Designing an antibody Fv against a putative Fis-like DNA-binding protein

One lysine stands out on our target, a putative Fis-like DNA-binding protein. It projects from a positively charged stretch of helix, and the starting antibody meets it with acidic side chains from VL and hydrophobic ones from VH. All structures and binding effects here are computed predictions, and experiments might show otherwise.

Target: MLNINNKMNPQRTMTSEEVQAAPQKPLYESVLTSVNNFLNNPENADTTDLYEIVLSEVERPLLDRVMQFVHGNQTKAAKMMGINRGTLRKKLKKYSLS

Starting Fv: VH: EVQLVQSGPELKKPGASVKVSCKASGYRFRHYGMNWVRQAPGQGLEWMGWINGKSGKPTYADDFKGRFVFSLDTSVSTAYLQISSLKAEDTAVYYCERIGDGDNWGQGTLVTVSS VL: DIQVTQSPSSLSASVGDRVTITCITSTDVENDINWYQQKPGKVPKLLISGATNLQPGVPSRFSGSGSGTDFTLTISSLQPEDVATYYCLQDYSDPETFGQGTKVEIK

Structure prediction before any mutation:
Amino acid sequence: MLNINNKMNPQRTMTSEEVQAAPQKPLYESVLTSVNNFLNNPENADTTDLYEIVLSEVERPLLDRVMQFVHGNQTKAAKMMGINRGTLRKKLKKYSLS
Amino acid sequence: EVQLVQSGPELKKPGASVKVSCKASGYRFRHYGMNWVRQAPGQGLEWMGWINGKSGKPTYADDFKGRFVFSLDTSVSTAYLQISSLKAEDTAVYYCERIGDGDNWGQGTLVTVSS
Amino acid sequence: DIQVTQSPSSLSASVGDRVTITCITSTDVENDINWYQQKPGKVPKLLISGATNLQPGVPSRFSGSGSGTDFTLTISSLQPEDVATYYCLQDYSDPETFGQGTKVEIK
């Protein structure tokens, strides 16, 4: 008989609440809103690295959450994400997630 | 824009210690790791290792295990390279380089070890 | 450790010549080869990432090719400002490994 108390991790409750907050807005719309706000700020008129700024804000949480989901298993994460394991390893190193 | 500004040149005697700083700006410091690269006078580039920006865990190439220590101070967005028990062969330019897809190098720090 | 062998160690060519530098790795690194240019007294400058990806601001006369273990940096028409030492780097696995460098000079 499995011990139900050992399966109830207190951190799961905090993680679920953080993930489950908010309306069901499509990712496309969230990115559009953020990029519009960034471009509408006059302080950003001379930006030269917008592609990296936006890409990293999406890629980092994707990688972090998927790695949590697969309990650190890079082979499963790469398969789940549809990318080469070597590509995943480089992205994890890039973002200090390894 | 990303900038890495290193501390100035150092002149040291054998047996002393040195600490090179690499102050970062223009990005989320803990989101990216830092490479350290050495170049002795007239020689090629040599990868020394890297430090994880989130955990602060260093990784060293074999030749740099021991007297070389990487560290971070996130309160001032600064990476450090400390070299103890300096030897004449430690004379080199030391570079920090942010890990990632870009081309973000510090200007280099010349460490000269001479009796 | 992955060994990276660069050839030639030096070369001398005329302005307008096609220049080719070769980088060979001891094991398969997929396309994880970067090419750097370094002029005397300057920091290294990234020219090519991932074997073939030309960096912003790098002249189109520079190109990279290859995959696996054999890689090439090509300068299609050598210019006076291309006098430098060129390095390849594998970043496929730790420890990362630089080639020993290729010094390019004008005749």
């Amino acid at each position: 008989m499995l011990n139900i108390n050992n399966k109830m991790n207190p951190q799961r409750t905090m993680t679920s609440e953080e993930v489950q907050a908010a309306p069901q807005k499509p990712l496309y719309e969230s990115v559009l809103t953020s990029v519009n706000n960034f471009l509408n700020n006059p302080e950003n008129a001379d930006t030269t690295d917008l592609y990296e700024i936006v890409l990293s804000e999406v890629e980092r949480p994707l990688l972090d959450r998927v790695m949590q989901f697969v309990h650190g298993n890079q082979t499963k994460a790469a398969k789940m994400m549809g990318i080469n394991r070597g590509t995943l390893r480089k992205k994890l190193k890039k973002y200090s997630l390894s | 824009e990303v900038q890495l500004v290193q501390s100035g040149p150092e002149l040291k005697k054998p047996g002393a210690s040195v600490k090179v700083s690499c102050k970062a700006s223009g990005y989320r410091f803990r989101h990216y790791g830092m490479n350290w690269v050495r170049q002795a006078p007239g020689q090629g580039l040599e990868w020394m290792g890297w430090i994880n920006g989130k955990s602060g865990k260093p990784t060293y190439a074999d030749d740099f295990k021991g007297r070389f220590v990487f560290s971070l101070d996130t309160s001032v967005s600064t990476a450090y390279l400390q070299i103890s028990s300096l030897k004449a062969e430690d004379t080199a330019v030391y570079y920090c380089e942010r890990i990632g897809d870009g081309d973000n190098w510090g200007q280099g720090t010349l460490v000269t070890v001479s009796s | 450790d992955i060994q990276v062998t660069q050839s030639p160690s030096s070369l001398s060519a005329s302005v307008g010549d096609r220049v080719t530098i070769t980088c060979i790795t001891s094991t398969d690194v997929e396309n994880d080869i970067n090419w750097y240019q370094q002029k005397p007294g300057k920091v290294p400058k990234l020219l090519i990432s991932g074997a073939t990806n030309l960096q912003p601001g790098v002249p189109s006369r520079f190109s990279g090719s290859g995959s696996g273990t054999d890689f090439t940096l090509t300068i299609s028409s050598l210019q006076p400002e291309d006098v430098a030492t060129y390095y390849c780097l594998q970043d496929y696995s730790d420890p990362e490994t630089f080639g020993q460098g290729t010094k390019v000079e004008i005749k």

Numbering runs sequentially along each chain, without an antibody scheme. Binder residues are marked VH or VL, and unmarked residues belong to the target. Each trial edits the parent sequence, the best design so far.

We begin in CDR-L3, where VL Ser93 grazes Arg89 and VL Asp94 forms a salt bridge with our lysine, Lys93. How does VL S93D/D94F stack up against the parent sequence?

Prediction: Far behind it. The model cannot place this variant reliably. Phenylalanine cannot keep the salt bridge, a plausible cost, though either swap could be responsible.

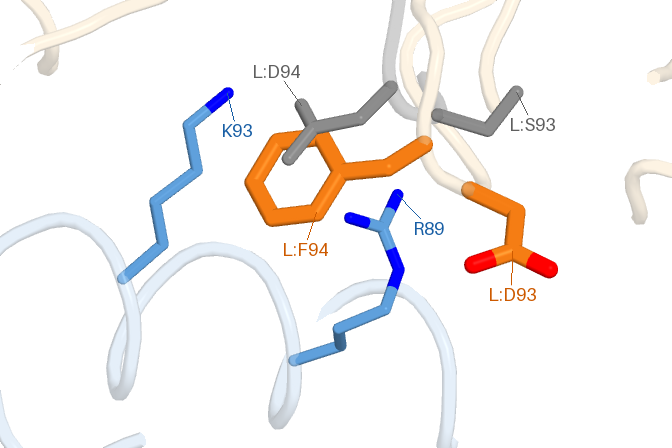
VL S93D/D94F beside Arg89 and Lys93, with old side chains gray, new ones orange and target residues blue. Each close-up shows one of several predicted models, with close polar atoms joined by dashes; the discussion ignores those that don't recur across predictions.

VH Ser55, in CDR-H2, has no lasting target contact, and VL Ser93 only brushes Arg89. Is VH S55T with VL S93T a poorer binder than the parent sequence?

Prediction: Yes, poorer, and its position is uncertain. Each swap adds just a methyl group, and the contacts do not explain the loss.

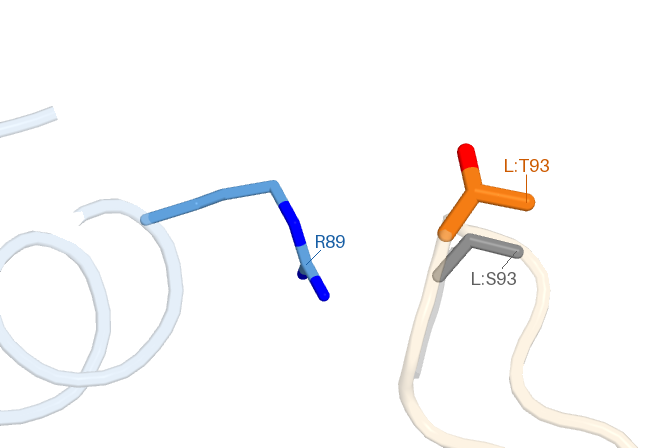
VL S93T near Arg89.

Consider VH Y32M/G53R with VL Y92K. VH Tyr32, in CDR-H1, hydrogen-bonds to Glu52 and rests against Lys94 and Tyr95. The backbones of VH Gly53 and VL Tyr92 bond to Ser96 and Arg89, respectively. Do these swaps raise, lower or preserve binding?

Prediction: They lower it. No dependable arrangement emerges. Losing aromatic rings while adding positive charge probably suits this basic surface badly.

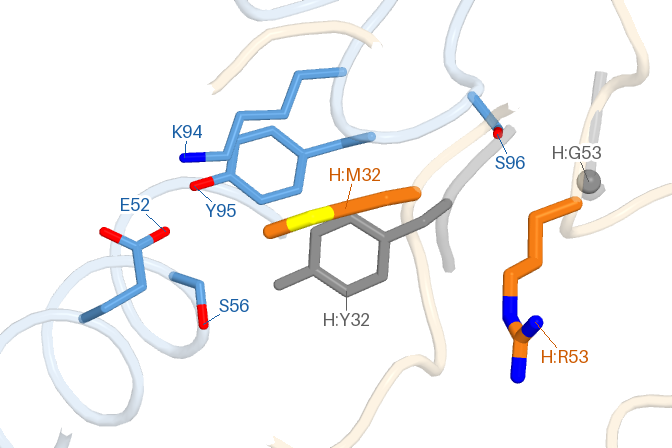
VH Y32M/G53R with Glu52, Lys94, Tyr95 and Ser96.

In CDR-H1, VH Arg28 pairs with Glu57, while VH His31 leans on Arg60 and bonds to it through the backbone. VL Gln55, in CDR-L2, has no regular target partner. Which way does affinity move with VH R28N/H31Y and VL Q55E?

Prediction: Sharply downward. The new contacts are unclear, but losing the charge opposite Glu57 may contribute.

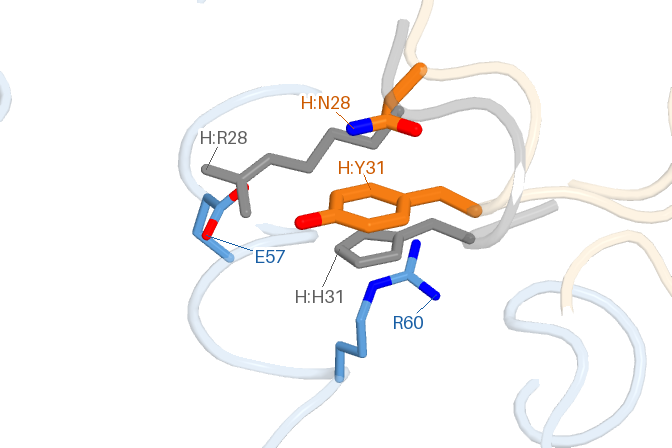
VH R28N/H31Y with Glu57 and Arg60.

VL Asp32 in CDR-L1 and VL Asp91 in CDR-L3 form salt bridges with Lys90, as VL Asp94 does with Lys93. Plainly, does VL D32E/D91N/D94E help or harm binding?

Prediction: It harms it greatly, leaving no trustworthy placement. Asparagine removes a charge and glutamate extends the reach, so charge, spacing or both may matter.

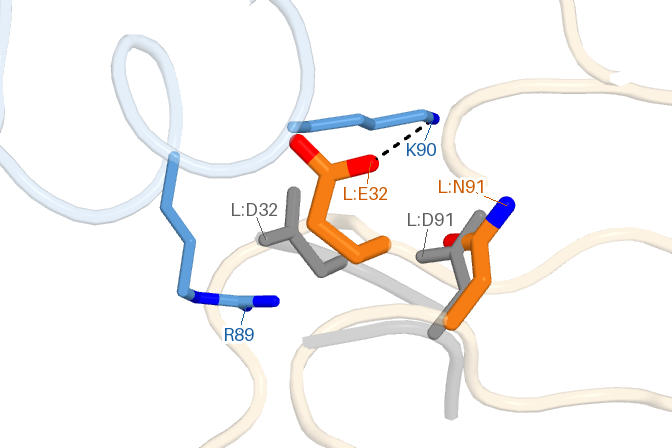
VL D32E/D91N beside Arg89 and Lys90.

Return to VL Gln55, without a regular target partner, and VL Ser93, which grazes Arg89. How does VL Q55R/S93T compare with the parent sequence?

Prediction: Ahead of it, and both swaps are carried forward. Neither new residue holds a target contact, and VH Asp101 stops resting against Lys94, so the contacts leave the gain unexplained.

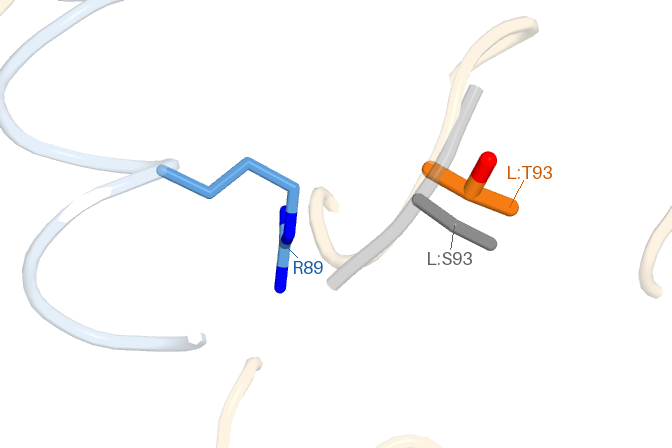
VL S93T near Arg89.

In the new parent sequence, VH Arg28 lies against Glu57 in a salt bridge, and VH Tyr32 rests on Lys94 and Tyr95. Is VH R28N/Y32H a poorer binder?

Prediction: Yes, much poorer. Its binding geometry is unresolved. The lost charge and the smaller, more polar ring are both plausible causes.

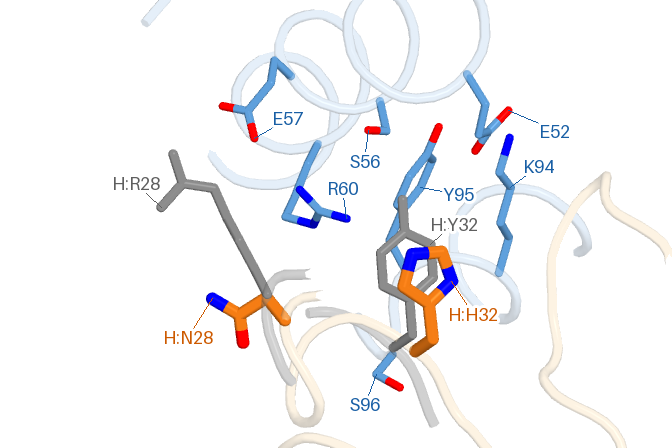
VH R28N/Y32H with Glu57, Lys94 and Tyr95.

Consider VH H31W/G100E. VH His31 leans on Arg60, and VH Gly100, in CDR-H3, just reaches Lys94. Does binding rise, fall or hold?

Prediction: It falls steeply. The tryptophan lies against Glu57 and Arg60, and the glutamate against Lys94, but that glutamate also approaches Glu52. Repulsion between the acids may outweigh the added contact, or the extra bulk may fit poorly.

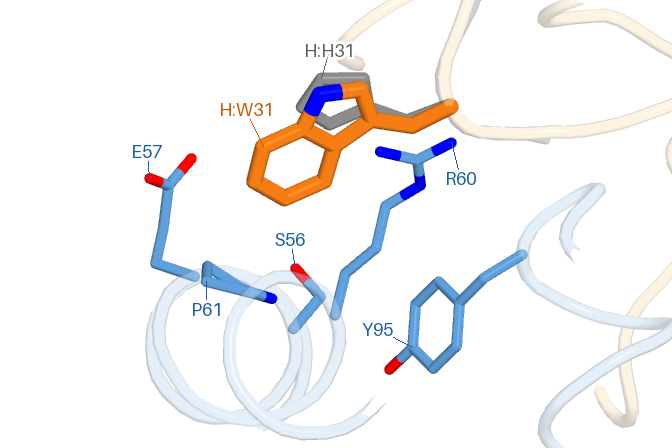
VH H31W with Glu57, Arg60 and Tyr95.

Stay with VH His31, against Arg60, and VH Tyr32, against Lys94 and Tyr95. Where does affinity go with VH H31R/Y32T?

Prediction: Far downward, with no clear docking position. The new arginine may repel Arg60, and threonine probably cannot cover the surface that tyrosine does.

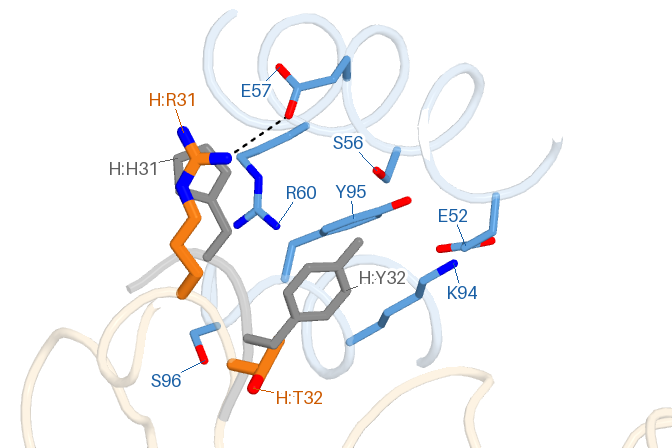
VH H31R/Y32T with Arg60, Lys94 and Tyr95.

VH Asn52, in CDR-H2, hydrogen-bonds to the backbone of Ser96 and Ser98 in the target's tail. The backbone of VL Tyr92 bonds to Arg89. Does VH N52K with VL Y92F help or harm?

Prediction: It harms binding severely, and the fit is uncertain. Phenylalanine could still make a backbone bond, so suspicion falls on trading a short amide for a long cation, though neither swap is tested alone.

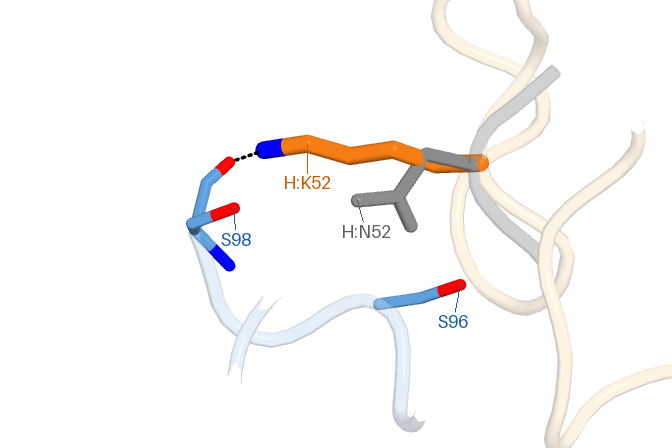
VH N52K beside Ser96 and Ser98.

VH Lys54, in CDR-H2, sits near the similarly charged Arg60, while VH Tyr32 covers Lys94 and Tyr95. How does VH Y32A/K54G measure up to the parent sequence?

Prediction: Far behind it, without a convincing placement. Any relief from repulsion seems outweighed, perhaps by the missing ring or a floppier loop.

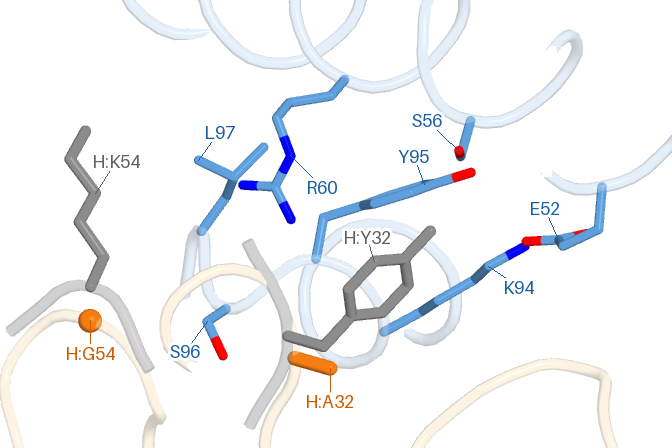
VH Y32A/K54G with Arg60, Lys94 and Tyr95.

Recall that VH Arg28 pairs with Glu57 and VH Asn52 holds the target's tail. Is VH R28E/N52P a weaker binder than the parent sequence?

Prediction: Yes, far weaker. Its contacts cannot be assigned. Glutamate may repel Glu57, and proline has no side-chain amide to offer the tail.

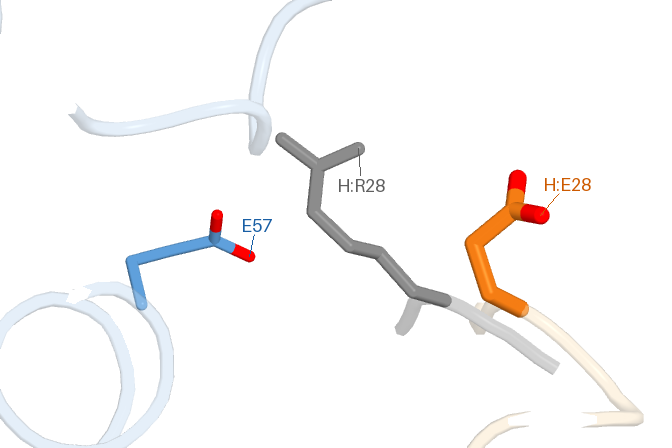
VH R28E beside Glu57.

Consider VH H31Y with VL D94V, replacing the histidine against Arg60 and the aspartate paired with Lys93. Is binding raised, lowered or preserved?

Prediction: Greatly lowered, and the model settles on no firm arrangement. Valine cannot form the salt bridge, though the larger ring at VH position 31 could also be costly.

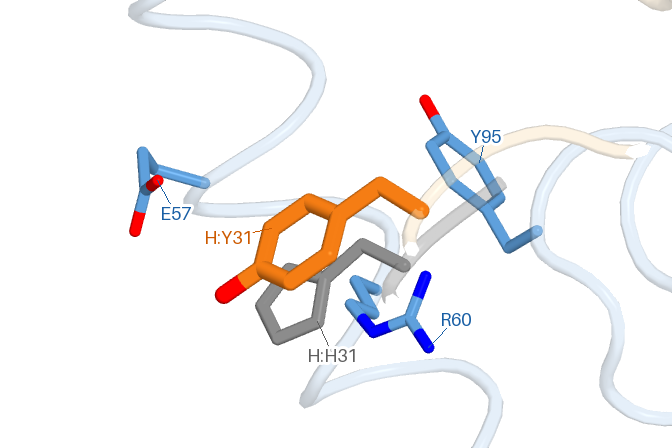
VH H31Y with Glu57, Arg60 and Tyr95.

VL Asp32 now pairs with Arg89 and Lys90, VL Asp91 with Lys90, and VL Asp94 with Lys93. Which direction does affinity take with VL D32G/D91P/D94G?

Prediction: Steeply downward, with the binding position in doubt. Removing these acids probably deprives the basic helix of partners, and glycine and proline may also reshape the loops.

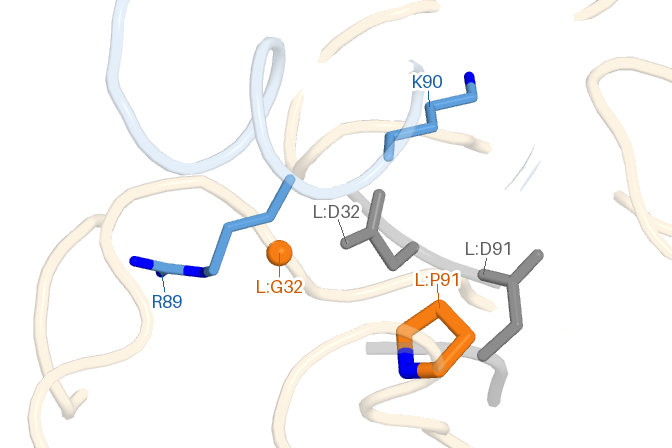
VL D32G/D91P beside Arg89 and Lys90.

VH Gly100 brushes Lys94, and VL Asp91 forms its salt bridge with Lys90. Does VH G100A with VL D91E help or hurt?

Prediction: It hurts badly. The alanine still only brushes Lys94, and the glutamate merely grazes Arg89 and Lys90, although VH His31 gains a backbone hydrogen bond to Arg60. The lost salt bridge suggests that side-chain length matters as well as charge, but the alanine may share the blame.

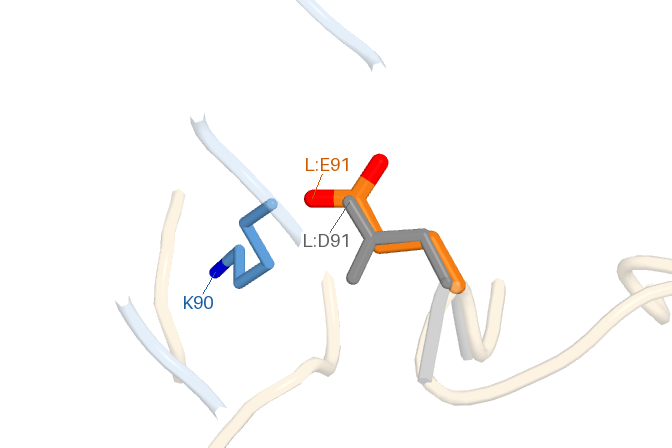
VL D91E beside Lys90.

VH Phe29 in CDR-H1, like VL Glu30 and VL Asn31 in CDR-L1, makes no persistent target contact. How does VH F29L with VL E30G/N31S stack up against the parent sequence?

Prediction: Ahead of it, and the swaps are kept. The new residues make no persistent contact either. Elsewhere, backbone hydrogen bonds form from VH Tyr32 to Ser96 and VH Gly33 to Lys94, and VH Ile99 settles against Lys94. VH Lys54 no longer sits close to Arg60, while the salt bridges from VH Arg28 to Glu57 and VH Asp101 to Lys94 disappear. The loops may be seating differently, but no single swap can be credited.

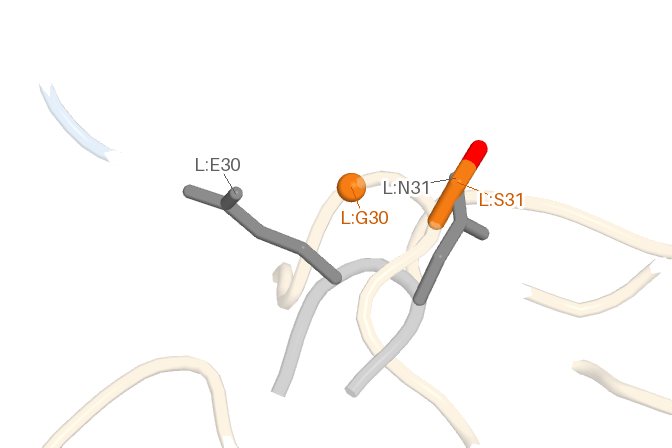
VL E30G/N31S, with no target residue close enough to draw.

The best design therefore carries VH F29L and VL E30G/N31S/Q55R/S93T. It is predicted to bind far better than the start, with a confidently modelled interface.

Final Fv: VH: EVQLVQSGPELKKPGASVKVSCKASGYRLRHYGMNWVRQAPGQGLEWMGWINGKSGKPTYADDFKGRFVFSLDTSVSTAYLQISSLKAEDTAVYYCERIGDGDNWGQGTLVTVSS VL: DIQVTQSPSSLSASVGDRVTITCITSTDVGSDINWYQQKPGKVPKLLISGATNLRPGVPSRFSGSGSGTDFTLTISSLQPEDVATYYCLQDYTDPETFGQGTKVEIK

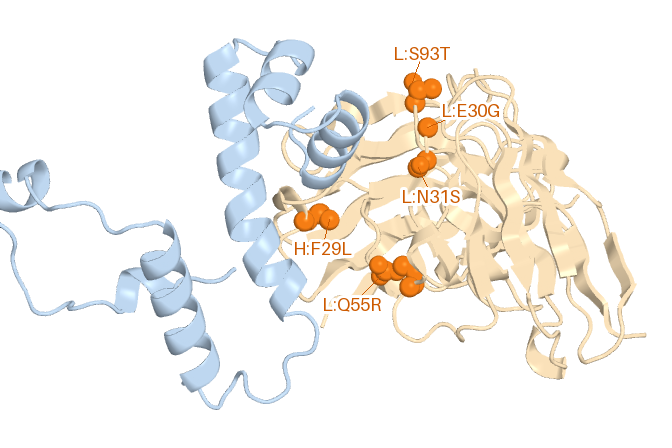
The final complex, with the target pale blue, the binder pale orange and side chains that differ from the start as orange spheres.

So what does this target want? Along its basic helix, the predictions favor short acids: VL Asp32 and VL Asp91 for Lys90, and VL Asp94 for Arg89 and Lys93. Around Lys93 they also retain the acidic VL Glu96 and the hydrophobic VH Trp50 and VH Ile99. They favor a modest ring, VH His31, against Arg60, and a hydrogen-bonding aromatic, VH Tyr32, among Glu52, Lys94 and Tyr95. The tail is held by the small amide of VH Asn52 and by backbone bonds from residues including VH Gly33 and VH Gly53.

Because the swaps come in groups, each preference is an inference. Still, the predictions argue against removing or lengthening those aspartates, giving up the VH Tyr32 ring, enlarging VH Gly100, or bringing like charges near Glu52 and Arg60. They favor keeping the central contacts and varying the loop residues around them, which touch the target little or not at all.